A greasy floor with charges scattered through it is an awkward surface to bind. A binder needs enough hydrophobic surface to cover the floor, but each charge it buries without a partner is likely to cost it. That is the problem posed by this site on aldoketomutase from Pseudomonadota, an enzyme better known as glyoxalase I, which helps cells dispose of toxic methylglyoxal. The binder is a nanobody, a single antibody domain that reaches its target mostly through three loops, CDR1 to CDR3. Every structure and every verdict below is computed; nothing has been measured at the bench.

The target chain: MSIRIAHANYRIREVQPTVDFWRQLGLEVVGNLQIADGYCLLYLGASGDDQTTIELAYRETPGESYDFSPGAGHIALAVGNLDELVGKLESNGVPVSIAPFNPVPGNSLRVAFVIDPNGMKVELIEGTFPTPRDPLPDMLR

The starting nanobody: EVQLVESGGGLVQAGGSLRLSCVASGITDDLDAMAWYRQPPGNERDWVATILFARKFYADSVKGRFTVSRDNAKNTLYLQMNSLEPEDTATYYCWDAKRQIWGQGTLVTVSS

Modelled complex:
Amino acid sequence: MSIRIAHANYRIREVQPTVDFWRQLGLEVVGNLQIADGYCLLYLGASGDDQTTIELAYRETPGESYDFSPGAGHIALAVGNLDELVGKLESNGVPVSIAPFNPVPGNSLRVAFVIDPNGMKVELIEGTFPTPRDPLPDMLR
Amino acid sequence: EVQLVESGGGLVQAGGSLRLSCVASGITDDLDAMAWYRQPPGNERDWVATILFARKFYADSVKGRFTVSRDNAKNTLYLQMNSLEPEDTATYYCWDAKRQIWGQGTLVTVSS
């Protein structure tokens, strides 16, 4: 089972200008996840690719505490056997910040977080999480 | 020692709203991976919502009506419950995935 990059996540302030920037680089909107309280994840992929994406995190009305720093993001990898991989990393001294669990109990999606030598969060994802296809906001036509 | 204390439960009429709070004491880091569960009278504990960094997940039965959020400065997890129905009657618990601990619960009763 090969490991693949699932997404790179970072937080953005302005949605349209960020999407316009990535479109100039050839990326397109391939998914969206809207939360009723204004939290959103927007997914961009090259050539319509919805398997390896840029995951843009934004709030429609950001509060004063919304952290835009580079350290607020993470990199995600799709993996084949989460428990085995995390166990090996931990035995080699890799910090495990969140041990494997199911964010949605009863489905196949399992996640864990480890920390690289620089403090970067690395998400390890086992199972299938299709890119969400919530309706796009009107401003992203 | 880390403890989770829920509050905000009570009696509300169908169609009403409540906001539950879960205050985490004894922690020094952010509430990155947290969840709400509920236990209806005489039934098993059911999952309601999960917050994982920026991502939020909801049970189908509460999507569009419930919103999970957090305020890390106050070490508090919230559950905003709108359009409440009698089947939402339950004791609501918060859960911390990092520490695998539960709160004591807060009772929500929705009358018809």

Residue numbers simply count along each chain, so the nanobody's do not follow antibody numbering schemes. On the target, strands present Leu33, Ile35, Tyr39, Leu41 and Phe113, with Arg11, Glu55, Lys121 and Glu123 among them. Beside them runs a loop from Ser97 to Pro105, rich in proline and carrying Phe101. The starting nanobody meets this surface mainly with CDR2. Its Arg55 forms a modelled salt bridge with the target's Glu123, and its framework Trp47 covers the target's Val104 and Pro105.

The opening mutant carries two CDR2 substitutions, Thr50 to Tyr and Leu52 to Lys. In the starting design, the Thr50 side chain hydrogen-bonds to the backbone of the target's Pro103, while Leu52 lies against the target's Phe101 and Phe113. The pair is disfavored by the calculation, and the start remains the running best. The model finds no placement it trusts, so there are no new contacts to read. A charged lysine facing two phenylalanines is one plausible problem, but the two changes cannot be separated here.

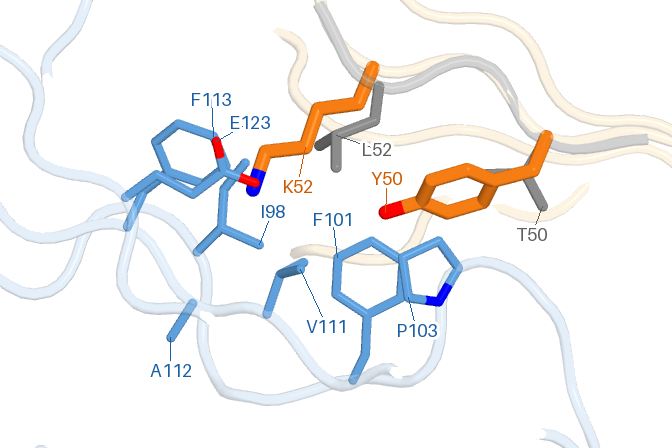
Thr50 to Tyr and Leu52 to Lys, new side chains in orange over the old in gray, laid onto the earlier design's pose near the target's Phe101, Pro103 and Phe113 in blue. Here and below, any dashes link polar atoms that lie close in one sampled model; the text counts only contacts that most of the models share.

The next mutant combines Ala33 to Val in CDR1 with Leu52 to Phe in CDR2. Ala33 only grazes the target's Ile98 and Phe101; Leu52 has the contacts just described. Again the calculation disfavors the change, and the running best stands. No reliable pose emerges. Both new side chains are larger than the old ones, so crowding is a reasonable guess, though not one the contacts can confirm.

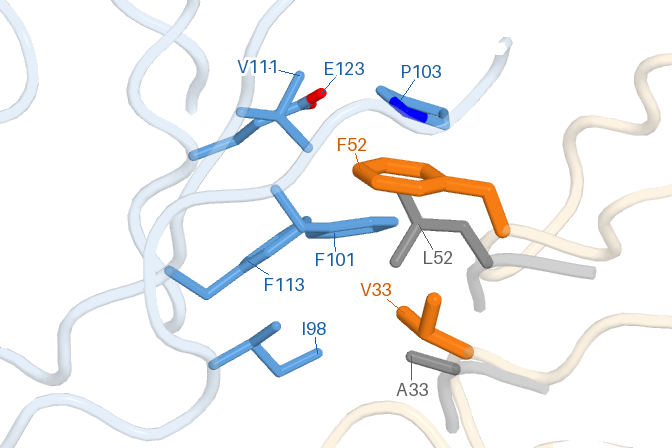
Ala33 to Val and Leu52 to Phe, near the target's Ile98, Phe101 and Phe113.

Phe57 to Leu is a single substitution in CDR2. Phe57 rests against the target's Pro103, Val104 and Phe129. This mutant is disfavored too, and Phe57 stays. Its pose is uncertain, but since nothing else changed, the result belongs to this position. Leucine is still hydrophobic, so the likely loss is the broad, flat face of an aromatic ring.

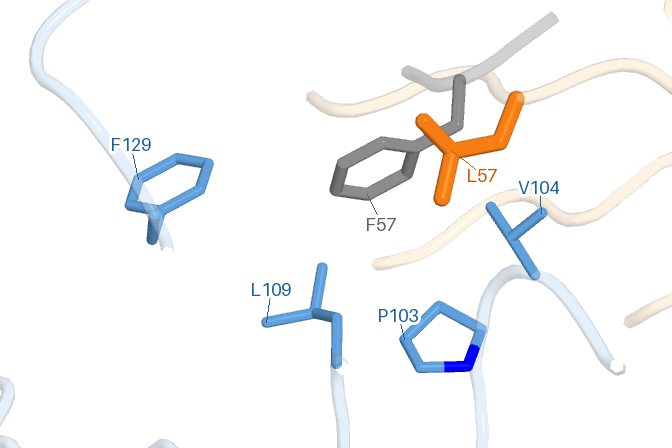
Phe57 to Leu, near the target's Pro103, Val104 and Phe129.

Two glutamines come next, Thr50 to Gln and Tyr58 to Gln, both in CDR2. Thr50 holds its hydrogen bond to Pro103, while Tyr58 has no lasting contact with the target. The calculation ranks the pair below the running best, which is unchanged. With no dependable pose, the cause stays open; glutamine can also hydrogen-bond, but it is longer than threonine and may not fit the same spot.

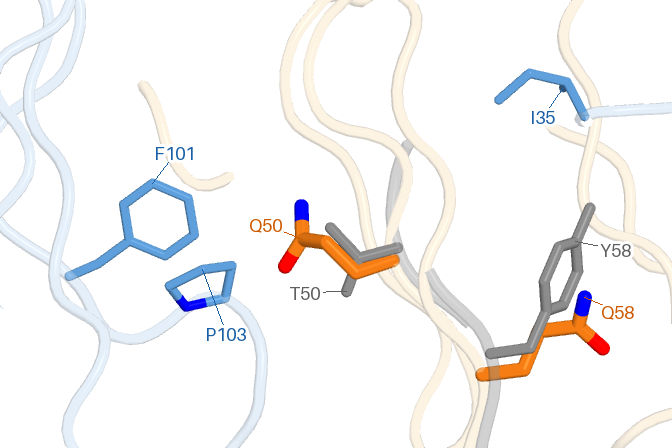
Thr50 to Gln and Tyr58 to Gln, near the target's Ile35, Phe101 and Pro103.

Thr50 to Ile is then paired with Lys56 to Gln, also in CDR2. Lys56 lies along the target's Ile35 and forms a salt bridge with the target's Asp37. This mutant is disfavored, and neither substitution is kept. The new contacts cannot be resolved. Isoleucine cannot make threonine's side-chain hydrogen bond and glutamine cannot make lysine's salt bridge, so either loss could contribute.

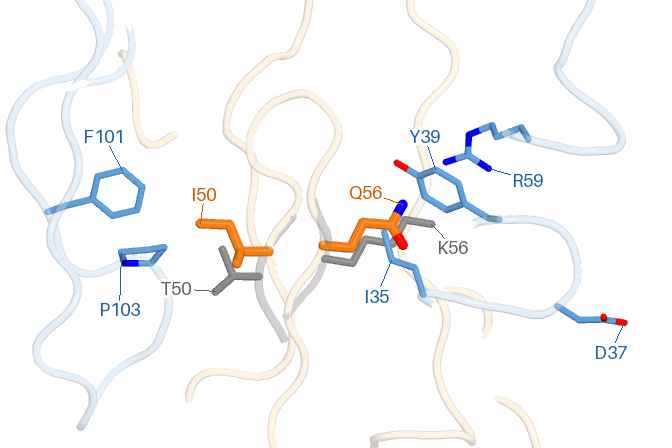
Thr50 to Ile and Lys56 to Gln, near the target's Ile35, Asp37 and Pro103.

Another CDR2 pair is Phe53 to Ala with Phe57 to Asn. Phe53 touches the target's Ile98, Phe113 and Lys121, and Phe57 covers Pro103, Val104 and Phe129. The calculation disfavors this mutant, leaving the running best in place. No confident arrangement is found. The pair gives up two aromatic side chains at once, which probably leaves hydrophobic target surface poorly covered.

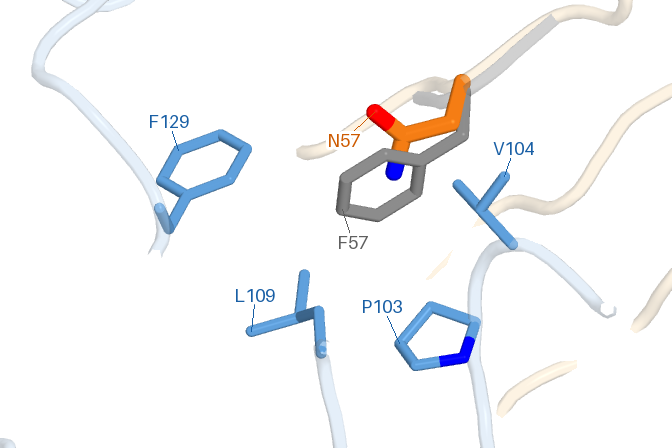
Phe57 to Asn, laid onto the earlier design's pose near the target's Pro103, Val104 and Phe129.

Thr50 to Phe tests position 50 alone. The residue at stake is the threonine whose side chain bonds to the backbone of Pro103 and rests against that proline. Phenylalanine is disfavored here, and threonine remains. The model gives no firm pose, but a bulky side chain with no hydrogen-bonding group is a likely poor substitute for a small polar one.

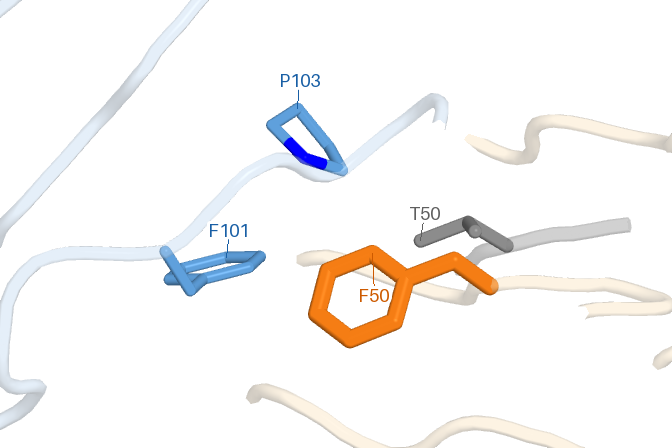
Thr50 to Phe, near the target's Phe101 and Pro103.

The following mutant has Thr50 to Leu and Tyr58 to Glu. Once more the old residues are the Pro103-bonded threonine and a tyrosine without a stable target contact. The verdict is unfavorable, and the running best does not move. The pose is unreliable, so blame cannot be divided, though leucine, like phenylalanine, lacks the means to keep threonine's hydrogen bond.

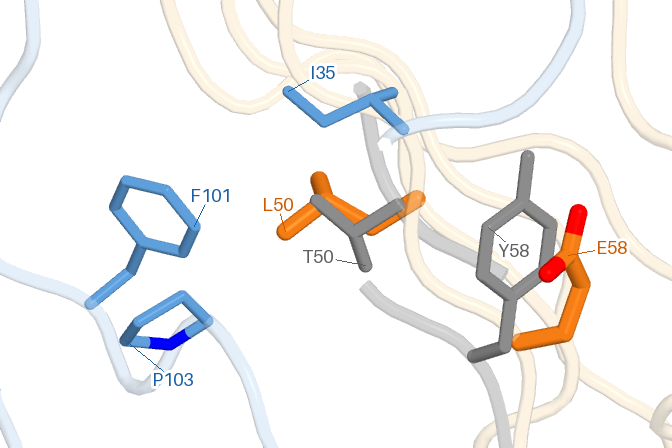
Thr50 to Leu and Tyr58 to Glu, near the target's Ile35, Phe101 and Pro103.

Leu52 to Ser in CDR2 now joins Trp95 to Phe in CDR3. Both old residues reach the target's Phe101, and Leu52 also meets Phe113. The calculation disfavors the pair, and both original residues stay. No trustworthy contacts appear. Serine is small and polar, and phenylalanine is smaller than tryptophan, so reduced hydrophobic cover around Phe101 is the natural suspicion.

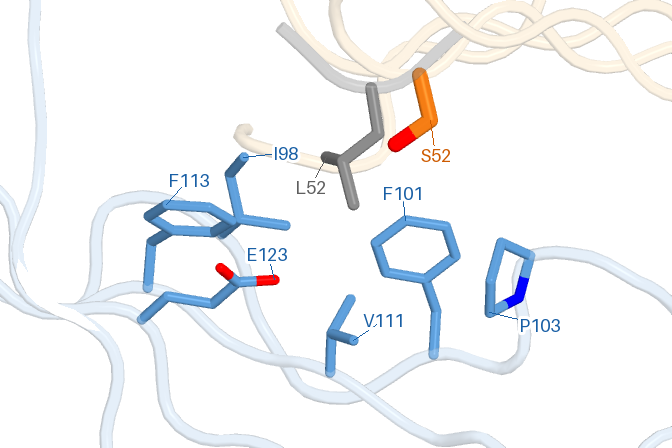
Leu52 to Ser, near the target's Phe101, Pro103 and Phe113.

Ala54 to Asp is a single CDR2 substitution. Ala54 makes only slight contact with the target's Leu41. This mutant is favored by the calculation, and by a large margin; it becomes the running best. Asp54 forms a salt bridge with the target's Arg11 and lies against Tyr39 and Ala57, while its backbone hydrogen-bonds to Tyr39. The probable reason is charge: a negative side chain now answers a positive one that alanine could not.

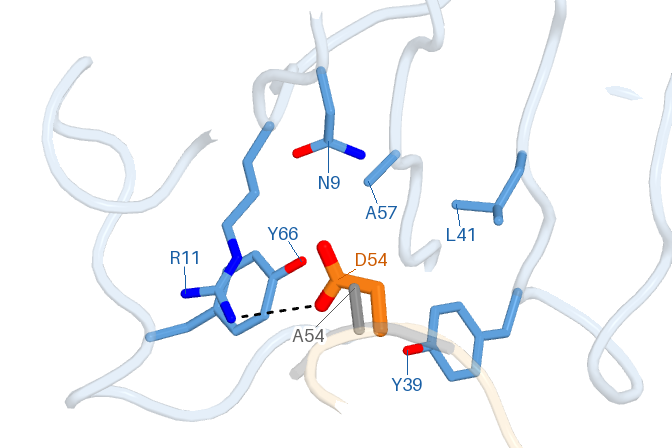
Ala54 to Asp, near the target's Arg11, Tyr39 and Ala57.

With Asp54 in place, Leu52 to Lys is tried by itself. Leu52 still sits against the target's Phe101 and Phe113. The substitution is strongly disfavored, so Leu52 is retained. Its pose is not confidently predicted, but the effect can be assigned to this residue alone. A positive charge is likely a poor match for two aromatic hydrocarbon side chains.

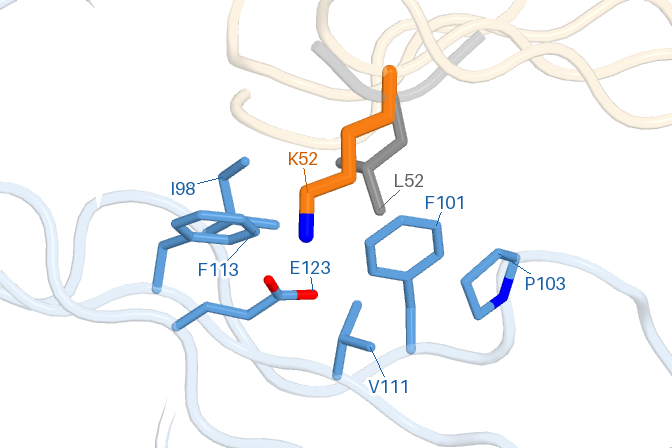
Leu52 to Lys, laid onto the earlier design's pose near the target's Phe101 and Phe113.

Next come Phe57 to Tyr in CDR2 and Lys98 to Arg in CDR3. In the running best, Phe57 covers the target's Pro103 and Val104, and Lys98 rests on Ile98. The calculation favors this mutant, plainly though not by a large margin, and both substitutions are carried forward. Tyr57 and Arg98 keep the contacts of the residues they replace. Elsewhere, the binder's Leu52 gains Pro103, and its Arg55 gains Leu33 and a salt bridge with Glu55. Those gains may explain the improvement, but not which substitution brought it.

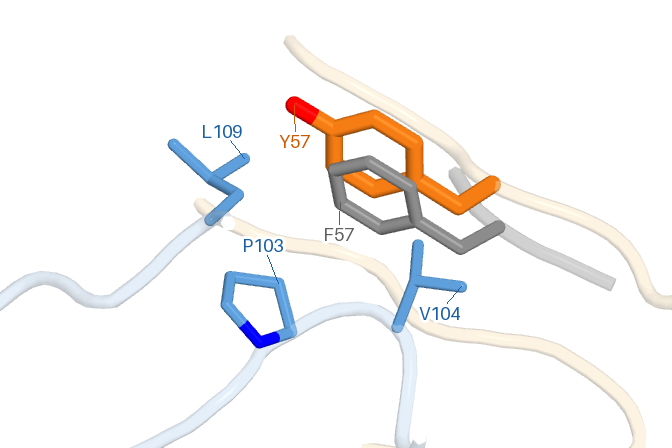
Phe57 to Tyr, near the target's Pro103, Val104 and Leu109.

Two leucines follow in CDR2: Phe53 to Leu and Lys56 to Leu. Phe53 touches the target's Ile98, Phe113 and Lys121. Lys56 lies on Ile35, but in the running best it sits near the target's Arg59, another positive charge. The pair is favored, again plainly, and becomes the running best. Leu53 keeps Phe113 and Lys121 but loses Ile98; Leu56 keeps Ile35 and adds Tyr39. Relief from the like charges at position 56 is a plausible cause, though the pair does not isolate it.

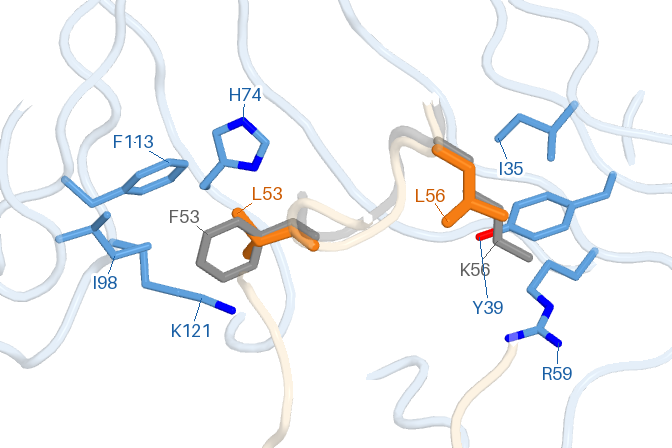
Phe53 to Leu and Lys56 to Leu, near the target's Ile35, Tyr39, Arg59 and Phe113.

Thr50 to Gly and Tyr57 to Arg change two CDR2 residues that both meet the target's Pro103, Thr50 through its hydrogen bond and Tyr57 by contact that extends to Val104. The calculation disfavors this mutant heavily, and the running best holds. No confident pose results. Glycine has no side chain to make the bond, and arginine brings charge to a hydrophobic patch; either could matter.

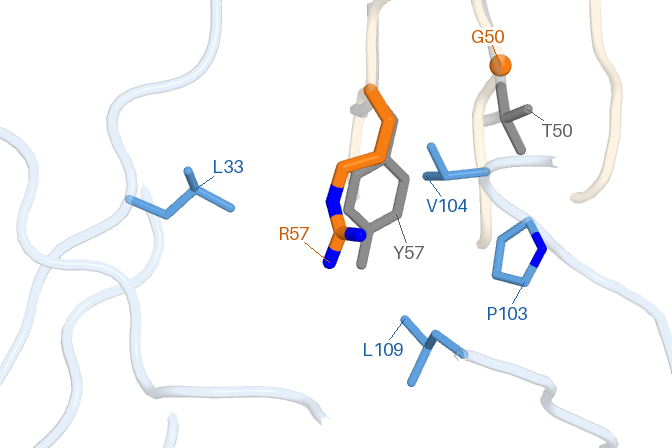
Thr50 to Gly and Tyr57 to Arg, near the target's Pro103 and Val104.

Asp54 to Ser is combined with Arg98 to Lys. Asp54 pairs with the target's Arg11, and the Arg98 side chain hydrogen-bonds to the backbone of Ser97 while resting on Ile98. The result is strongly disfavored, and both residues stay. Ser54 keeps only the backbone hydrogen bond to Tyr39. Lys98 touches Ser97 and Ile98 without the hydrogen bond, and the binder's Arg55 loses Leu33. The missing salt bridge is a likely contributor, but not an isolated one.

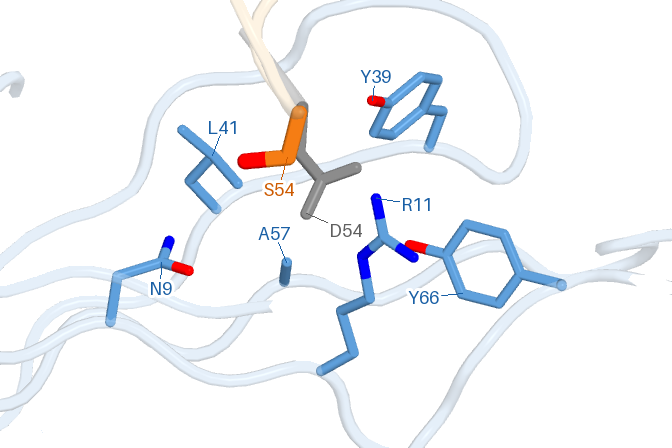
Asp54 to Ser, near the target's Arg11, Tyr39 and Ala57.

A related mutant has Asp54 to Val and Arg98 to His, replacing the same salt-bridging aspartate and Ser97-bonded arginine. It too is disfavored by a wide margin, and the running best is unchanged. Val54 retains the backbone bond to Tyr39 and touches Leu41 and Ala57; His98 retains the bond to Ser97. Arg55 again loses Leu33. Hydrophobic contact at position 54 apparently does not repay the lost charge pairing, though position 98 changed as well.

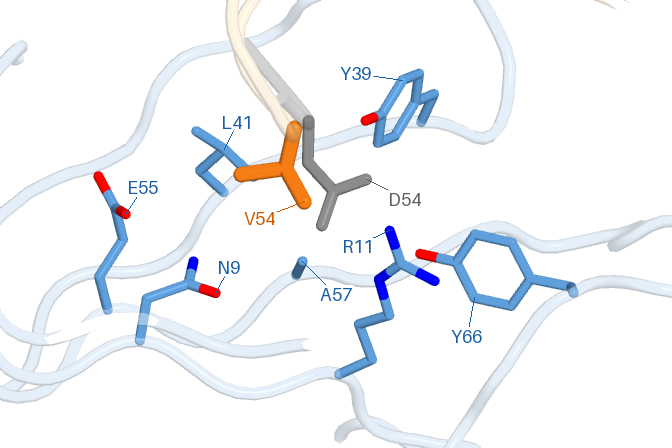
Asp54 to Val, near the target's Arg11, Tyr39, Leu41 and Ala57.

Leu53 to Ala and Asp54 to Ser alter neighbors in CDR2. Leu53 lies against the target's Phe113 and Lys121, and Asp54 holds Arg11. The calculation strongly disfavors the pair, and neither is adopted. Ala53 has only a faint contact with Phe113. Ser54 keeps its backbone bond to Tyr39 and touches Leu41, but the salt bridge to Arg11 is gone, as is the one between the binder's Arg55 and Glu55. Lost charge pairing and lost hydrophobic cover probably both count, in unknown shares.

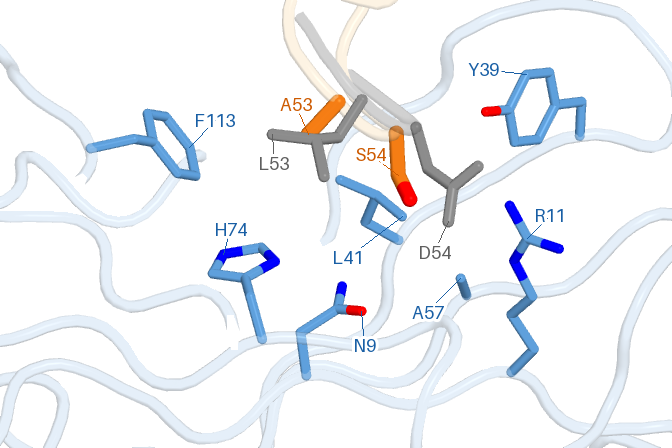
Leu53 to Ala and Asp54 to Ser, near the target's Arg11, Tyr39 and Phe113.

The best design overall is therefore the one carrying Phe53 to Leu, Ala54 to Asp, Lys56 to Leu, Phe57 to Tyr and Lys98 to Arg. The calculation favors it over the start by a large margin, with a confident predicted interface.

The final nanobody: EVQLVESGGGLVQAGGSLRLSCVASGITDDLDAMAWYRQPPGNERDWVATILLDRLYYADSVKGRFTVSRDNAKNTLYLQMNSLEPEDTATYYCWDARRQIWGQGTLVTVSS

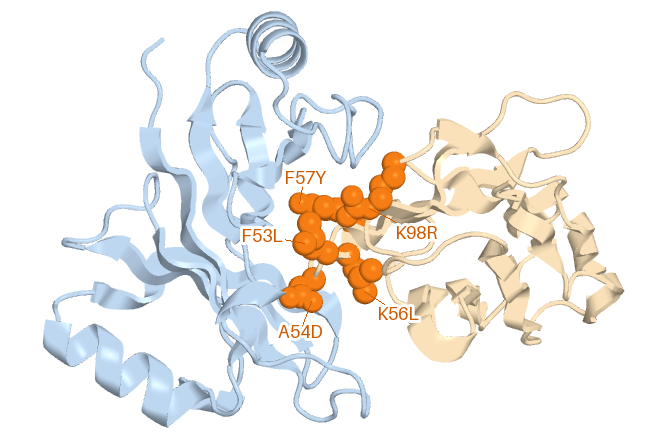
The whole final complex, target in pale blue and nanobody in pale orange, with the side chains that differ from the start as orange spheres.

What the predictions favor is a CDR2 that alternates grease with well-placed charge. The clearest lesson is at position 54, where aspartate alone brings a large gain by pairing with the target's Arg11; serine and valine fare badly there, though always alongside another change. Its neighbor Arg55, never varied, bridges Glu55 and Glu123 in the final model and looks worth keeping.

Position 50 favors a small side chain that can hydrogen-bond to the backbone of Pro103. Phenylalanine fails there alone, and no other replacement succeeds in combination. Position 52 favors leucine against Phe101, Pro103 and Phe113, and lysine is the substitution to avoid. Position 57 favors an aromatic ring over Pro103 and Val104: leucine alone is disfavored, while tyrosine is accepted within a favored pair.

Other advice is softer. Leucine suits positions 53 and 56 as a pair, against Phe113 and Lys121 and against Ile35 and Tyr39. Arginine at position 98 and tryptophan at position 95 belong to the best design, but neither has been tested alone. Above all, the predictions warn against placing a charge on the phenylalanines or leaving Arg11 without a partner.